# Reading a helical interface around one tryptophan

A lone tryptophan is the most distinctive feature of this site. It is broad, aromatic and mostly greasy, yet its ring nitrogen can still form a hydrogen bond. Around it, the target offers a long run of helix where leucines, valines and alanines alternate with charged residues, plus a short loop. A binder has to satisfy both characters.

The target is a Ni2+-binding GTPase from Paenibacillus, possibly one domain of it. The binder is an 88-residue minibinder that meets it mainly through its second helix. Everything here, structures and binding effects alike, is computed: none of these proteins has been made or tested.

Target sequence: MSEHESEWKQRIAELEQDQKLTPEAREIMQHLLNEVERLTLQNKNLRRAALKSTKQDRMSTKLKDALYE

Starting binder: MEDKSEEEEEEQAYEIFIEIFLFAMLLDLLTEQILFLIIVIIIIFFGADGYSPKMIEILIEMYIFIFELRQEIILLKYFHKLLKKLKD

Predicted starting complex, target first:
Amino acid sequence: MSEHESEWKQRIAELEQDQKLTPEAREIMQHLLNEVERLTLQNKNLRRAALKSTKQDRMSTKLKDALYE
Amino acid sequence: MEDKSEEEEEEQAYEIFIEIFLFAMLLDLLTEQILFLIIVIIIIFFGADGYSPKMIEILIEMYIFIFELRQEIILLKYFHKLLKKLKD
């Protein structure tokens, strides 16, 4: 869920405000946040595709039953 | 005596095989956790170079979450392949 991402962004912002965030760590954290975003979207798309496949199979079977009694 | 020595060698070999087998099973079970633990130790070690404990904590949390997402994606891709196969 994006709830984790918001929490991490807030904690990173607090570290930056306190000047406890090195430039190297900021770059790493930004890279990790980008990866989280990318993987979350990929996960959502894959789940959507799986659901669509299941619905199409059910519709096809329903049509078959209507034709064959 | 010599028979006893040969029997002791067989028993020692059996114990060694059991230890190797248990270690291999333990290694399979902990491979993912050992990898995370090693990464955590490395991050803590580099934390002495100016990385705060709070910063390291966030890095560990994000890495674990990313790992879990990648595992789920692999399972979803495999599940999708199976659904396609069943359609054929």
């Amino acid at each position: 869920m994006s709830e984790h991402e918001s929490e991490w962004k807030q904690r990173i912002a607090e570290l930056e405000q306190d000047q406890k965030l090195t430039p190297e760590a900021r770059e790493i954290m930004q890279h990790l946040l980008n990866e989280v975003e990318r993987l979350t979207l990929q996960n959502k798309n894959l789940r959507r595709a799986a659901l669509k496949s299941t619905k199409q199979d059910r519709m096809s079977t329903k049509l078959k039953d209507a034709l064959y009694e | 005596m010599e028979d006893k020595s040969e029997e002791e060698e067989e028993e020692q070999a059996y114990e060694i095989f059991i230890e190797i087998f248990l270690f291999a099973m333990l290694l399979d079970l902990l491979t993912e956790q050992i990898l995370f633990l090693i990464i955590v130790i490395i991050i803590i070690f580099f934390g002495a170079d100016g990385y705060s404990p709070k910063m390291i904590e966030i890095l560990i949390e994000m890495y674990i979450f990313i790992f879990e997402l990648r595992q789920e994606i692999i399972l979803l891709k495999y599940f999708h392949k199976l659904l396609k196969k069943l359609k054929d």

Each variant below is compared with the incumbent, the best-ranked design so far. A mutation is carried forward only when its variant becomes the new incumbent.

## Around W8

What happens when F65, in the binder's second helix, gains a hydroxyl through F65Y?

Result: the variant ranks better and becomes the incumbent. F65 packs against the target's H4, W8 and V36, and Y65 keeps all three. A likely reason is that tyrosine preserves the aromatic ring while adding some polarity beside a mixed surface.

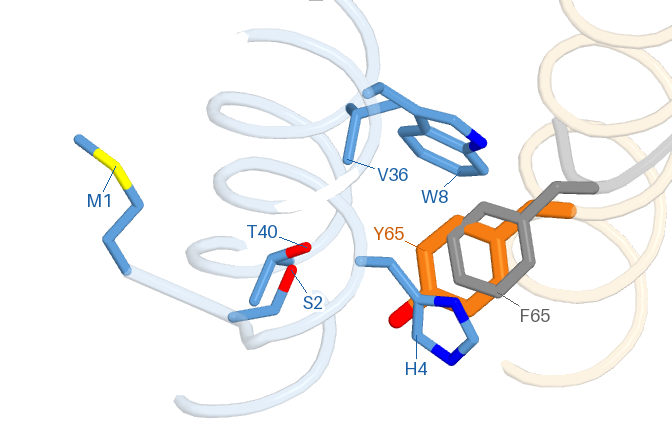
Close-up of F65Y, with the old side chain gray, the new one orange and target residues including H4, W8 and V36 blue. Throughout, dashed lines are the polar contacts of just the one model drawn; some don't hold up in repeat predictions, and the text doesn't count them.

## Along L39, N43 and R47

Further along the same helix, can the binder take a different charge pattern, with L69K, R70A and E72K together?

Result: this variant ranks far worse, and the incumbent stays. Before the change, L69 packs on the target's L39, R70 pairs with E35, and E72 pairs with R47 and hydrogen-bonds to N43. The model can't place the replacements reliably, so there are no new contacts to compare. Losing two opposite-charge pairs may contribute, but the three mutations can't be separated.

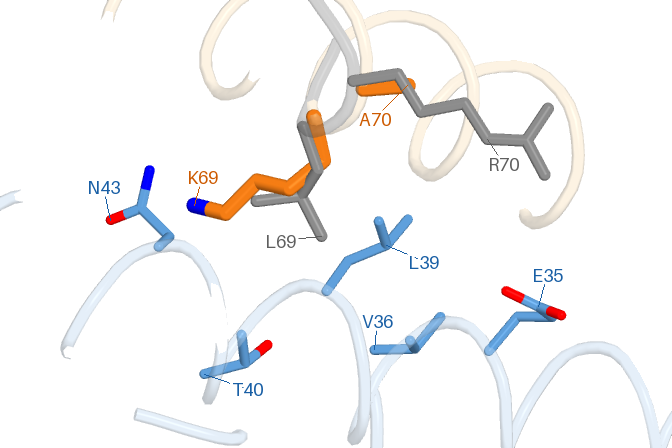
Close-up of L69K and R70A near the target's E35, V36, L39, T40 and N43.

What if the same stretch stays greasy but changes shape, through L69F, F79L and L83Y?

Result: computed binding goes down sharply, and the variant is dropped. In the incumbent, L69 sits on the target's L39, F79 on A50 and L67, and L83 makes only slight contact with A50, S53 and T54. The new side chains again have no dependable placement. Altered size is a possible cause, but the contacts can't show which mutation matters.

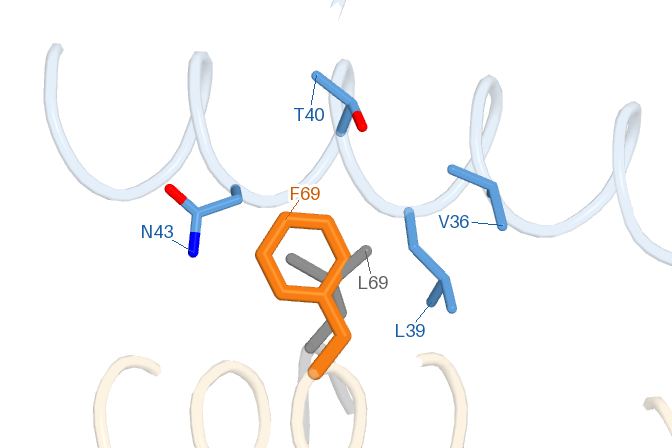
Close-up of L69F near the target's V36, L39, T40 and N43.

## R11 and the target's loop

Near the start of the second helix, does an acid one carbon shorter serve as well, in E57D?

Result: the variant ranks worse, so E57 stays. E57 forms a salt bridge with the target's R11, while D57 has only marginal contact with it. The charge is unchanged, so the shorter reach of aspartate is the likely reason.

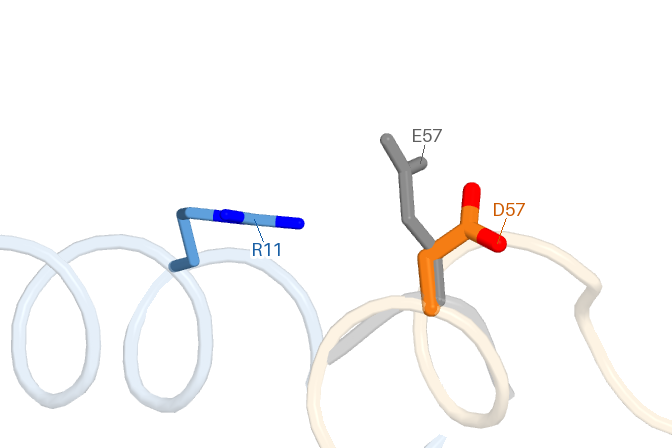
Close-up of E57D beside the target's R11.

Can a greasy residue facing the target's loop become acidic, with M55E, while A13I changes the first helix?

Result: the pair is more likely to bind, by the model, and both mutations are carried forward. M55 packs on the target's L15, L21, A25 and M29. E55 gives up L15, keeps the other three and hydrogen-bonds to T22, including its backbone. That added polar contact is a plausible benefit. A13 has only a slight contact with the target's L63, and I13 has no steady one, but the pair was not split.

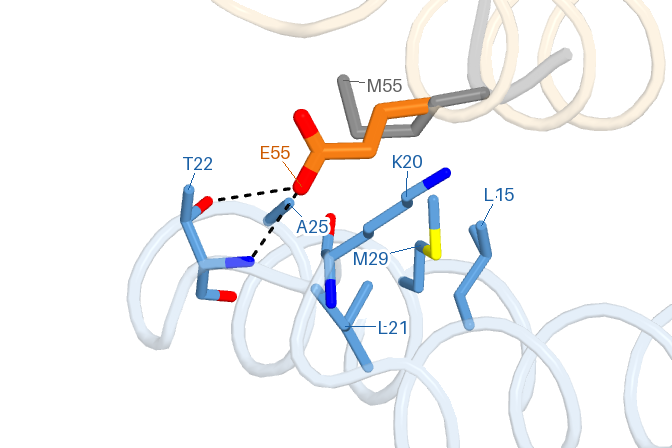
Close-up of M55E near the target's L15, K20, L21, T22, A25 and M29.

Does E57D fare differently in company, alongside M62I and I73K?

Result: this variant ranks better, and all three mutations enter the incumbent. D57 again has little contact with the target's R11. I62 keeps W8, L32 and L33 but loses M29. I73 had packed on L39, Q42, N43 and L46, whereas K73 hydrogen-bonds to Q42 and lies near the like-charged R38. The Q42 bond may help, since lysine is polar, but the gain belongs to the set. E57D scored poorly alone in an earlier background.

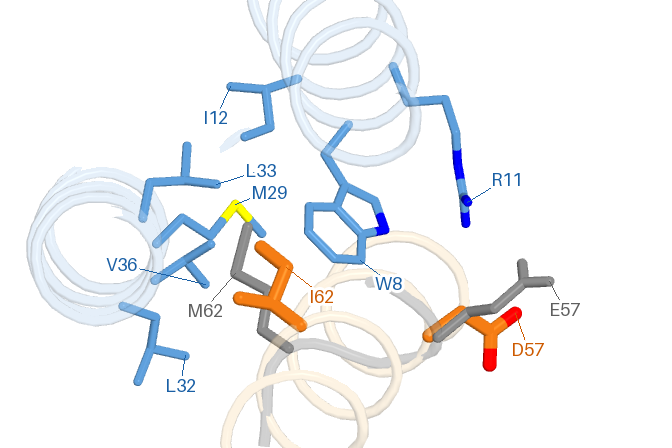
Close-up of M62I and E57D near target residues including W8, R11, L32 and L33.

## The first helix and the middle of the second

What does a bulkier, aromatic side chain do in the first helix, away from the target, in I20F?

Result: the mutation is predicted to be harmless, ranking about level with the incumbent, which is kept. Neither I20 nor F20 has a steady target contact, which fits the lack of effect.

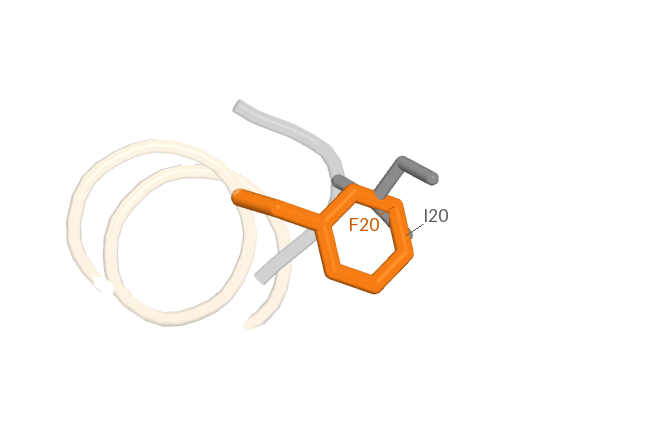
Close-up of I20F, where no target residue is near enough to be drawn.

How much side chain does the middle of the second helix need, if I66A trims it?

Result: computed binding falls a long way, and I66 stays. I66 packs on the target's L32, E35 and V36; A66 has only faint contact with V36 and L39. The salt bridge between the binder's R70 and the target's E35 also disappears. With just one mutation, the loss traces to this position, probably because alanine is too small to cover the same greasy surface.

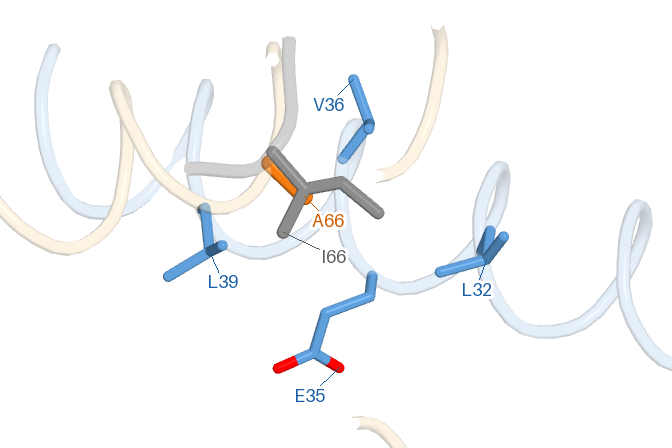
Close-up of I66A near the target's L32, E35, V36 and L39.

## W8 and R11 again

Can a long, charged side chain replace the ring beside W8, in Y65R?

Result: the variant ranks worse, and Y65 is retained. R65 still packs on the target's W8 and V36 but no longer on H4. Arginine is not aromatic and carries a full charge, which probably suits this patch less well than tyrosine or phenylalanine.

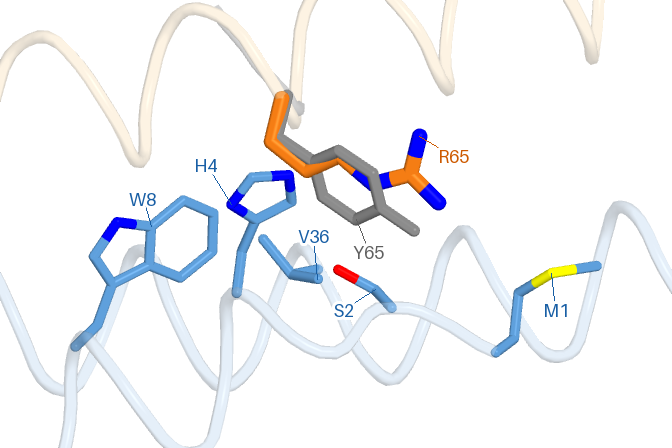
Close-up of Y65R near the target's M1, S2, H4, W8 and V36.

What if D57E restores the longer acid while I58T and F79L alter two greasy positions?

Result: the trio is predicted to be strongly harmful, and none of it is kept. E57 makes no more than slight contact with the target's R11, as D57 does. T58 keeps M29 but loses R11 and I12, and L79 has a weaker hold on A50 than F79. Threonine's smaller, more polar side chain may be part of the problem, though the variant doesn't isolate it.

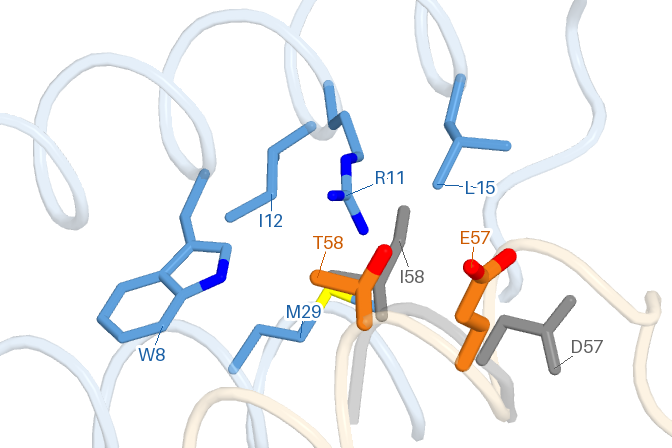
Close-up of I58T and D57E near the target's W8, R11, I12, L15 and M29.

## From A50 back to the loop

How much grease does the far end of the second helix need, given L76N, L83G and K87L?

Result: the variant ranks about level, and the incumbent stands. N76 keeps the target's L46 but loses N43 and R47, and G83 gives up L83's contact with A50. L87, in turn, packs on S53, where K87 had only slight contact with D57. Greasy contact gained at 87 may offset some of the loss.

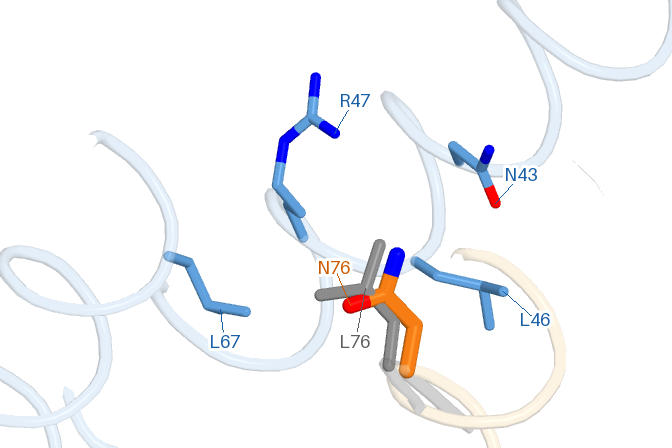
Close-up of L76N near the target's N43, L46, R47 and L67.

Can the loop-facing end be rebuilt with Y51P and E55R, while K73A shortens a lysine farther along?

Result: this variant is much less likely to bind, by the model, and is set aside. Y51 packs on the target's T22, E24 and A25; P51 has no steady contact. R55 trades the bonds to T22 for one to the backbone of K20, and A73 loses the bond to Q42. Placing arginine beside the positively charged K20 may be unfavorable, but three mutations share this result.

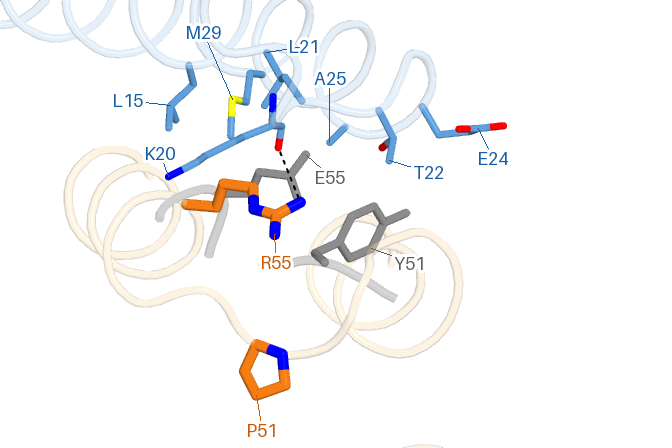
Close-up of E55R and Y51P near target residues including K20, L21, T22 and E24.

Are close greasy relatives interchangeable in I62L and L69M, with E72K reversing a charge?

Result: the trio ranks worse, and the incumbent is unchanged. L62 keeps the target's W8, L32 and L33 and adds M29. M69 keeps L39 but exchanges V36 for T40. K72 loses the salt bridge with R47, as expected when two positive charges meet. These contacts don't settle which mutation is responsible.

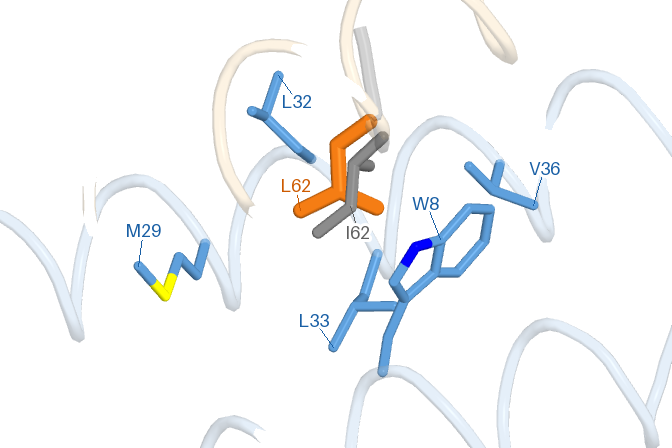
Close-up of I62L near the target's W8, M29, L32, L33 and V36.

What if Y51, in the binder's loop, becomes acidic through Y51E, with L76I reshaping a leucine?

Result: computed binding goes down, and both mutations are dropped. E51 has no steady contact, so the tyrosine's packing on the target's T22, E24 and A25 is gone. I76 keeps N43, L46 and R47. The lost aromatic contact is the likelier cause, though the pair was tested only together.

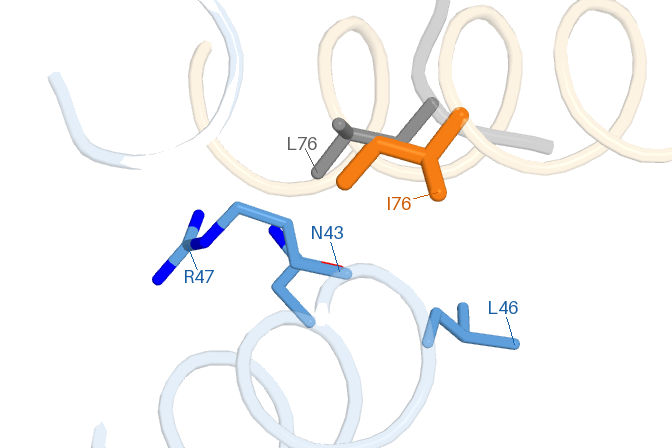
Close-up of L76I near the target's N43, L46 and R47.

## The A50 end, R11 and R47

Does a smaller polar residue suit the far end of the second helix, in H80N, combined with F17N and I20F in the first?

Result: the variant ranks better and becomes the incumbent with all three mutations. H80 packs on the target's A49, whereas N80 packs on A50 and hydrogen-bonds to the backbone of L46 and A50. Those polar contacts may help. Positions 17 and 20 have no steady target contact before or after, and the set doesn't divide the credit.

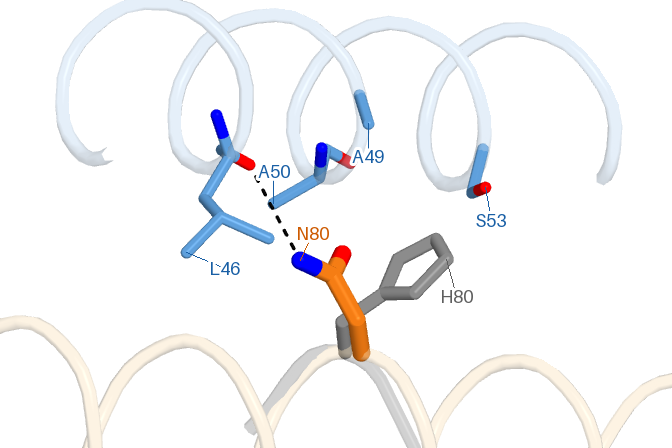
Close-up of H80N near the target's L46, A49, A50 and S53.

Can the W8 and R11 contacts spare an acid, in E61S, with K54E and Y63F alongside?

Result: the trio ranks worse, so E61 stays. E61 packs on and hydrogen-bonds to the target's W8 and pairs with R11. S61 keeps only the packing, as an uncharged serine can't form a salt bridge. D57 now pairs with R11, so the loss is only partly explained. E54 still packs on L15, and position 63 has no steady contact.

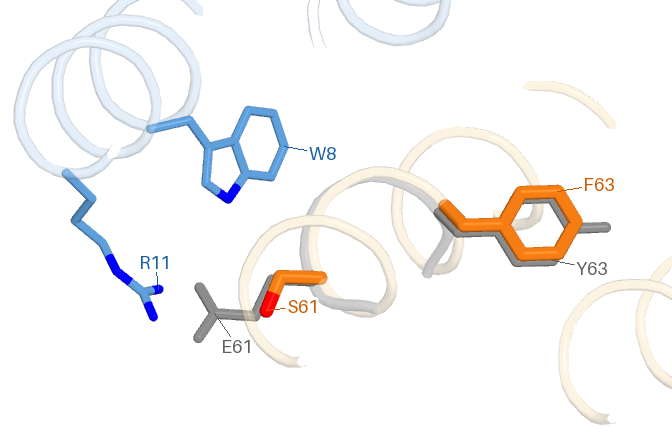
Close-up of E61S and Y63F near the target's W8 and R11.

Does charge reversal at 72 matter in other company, with E72K, K54E and F79V?

Result: the set is predicted to be harmless overall, level with the incumbent, which is kept. K72 again loses the salt bridge with the target's R47, and V79 has only light contact with A50. E54 still packs on L15. The contacts don't explain why these losses cost nothing here.

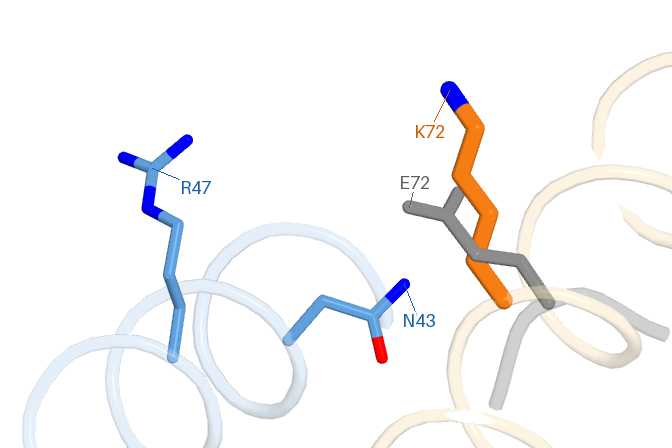
Close-up of E72K near the target's N43 and R47.

## What this target wants from a binder

The overall best is the variant that brought in F17N, I20F and H80N. It ranks far better than the starting design, and its interface is modelled with confidence.

Final binder: MEDKSEEEEEEQIYEINIEFFLFAMLLDLLTEQILFLIIVIIIIFFGADGYSPKEIDILIEIYIYIFELRQEKILLKYFNKLLKKLKD

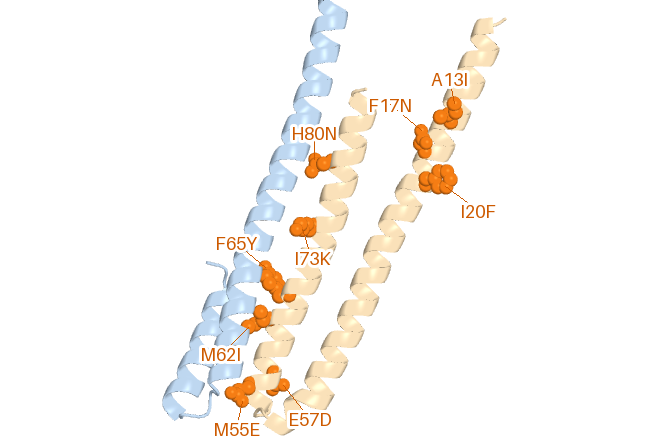
The whole final complex, with the target pale blue, the binder pale orange and the side chains that differ from the start shown as orange spheres.

The predictions favor a second helix that is greasy at its center and selectively polar around it. The clearest lessons come from single mutations. Position 66 needs a sizeable greasy side chain against the target's L32, E35 and V36, and alanine is a poor choice. Position 65 needs an aromatic ring beside W8, with tyrosine ahead of phenylalanine and arginine behind the tyrosine.

Other lessons are less certain because mutations came together. Y51 looks worth keeping against the target's loop, since both replacements lost its contacts in lower-ranked variants. E55 suits T22, while arginine there appeared only in a poor set. I58 and L69 are best left greasy and unchanged for now. An acid at 61 can serve both W8 and R11. At 57 an acid also faces R11, but the choice between glutamate and aspartate depends on the background.

Toward the far end, K73 and N80 offer polar contacts that arrived in favorable sets. R70 pairs sensibly with E35. E72 pairs with R47, yet one set tolerated its reversal, so that bridge may not be essential. Above all, avoid trimming the greasy center, and be wary of changing several contact positions at once.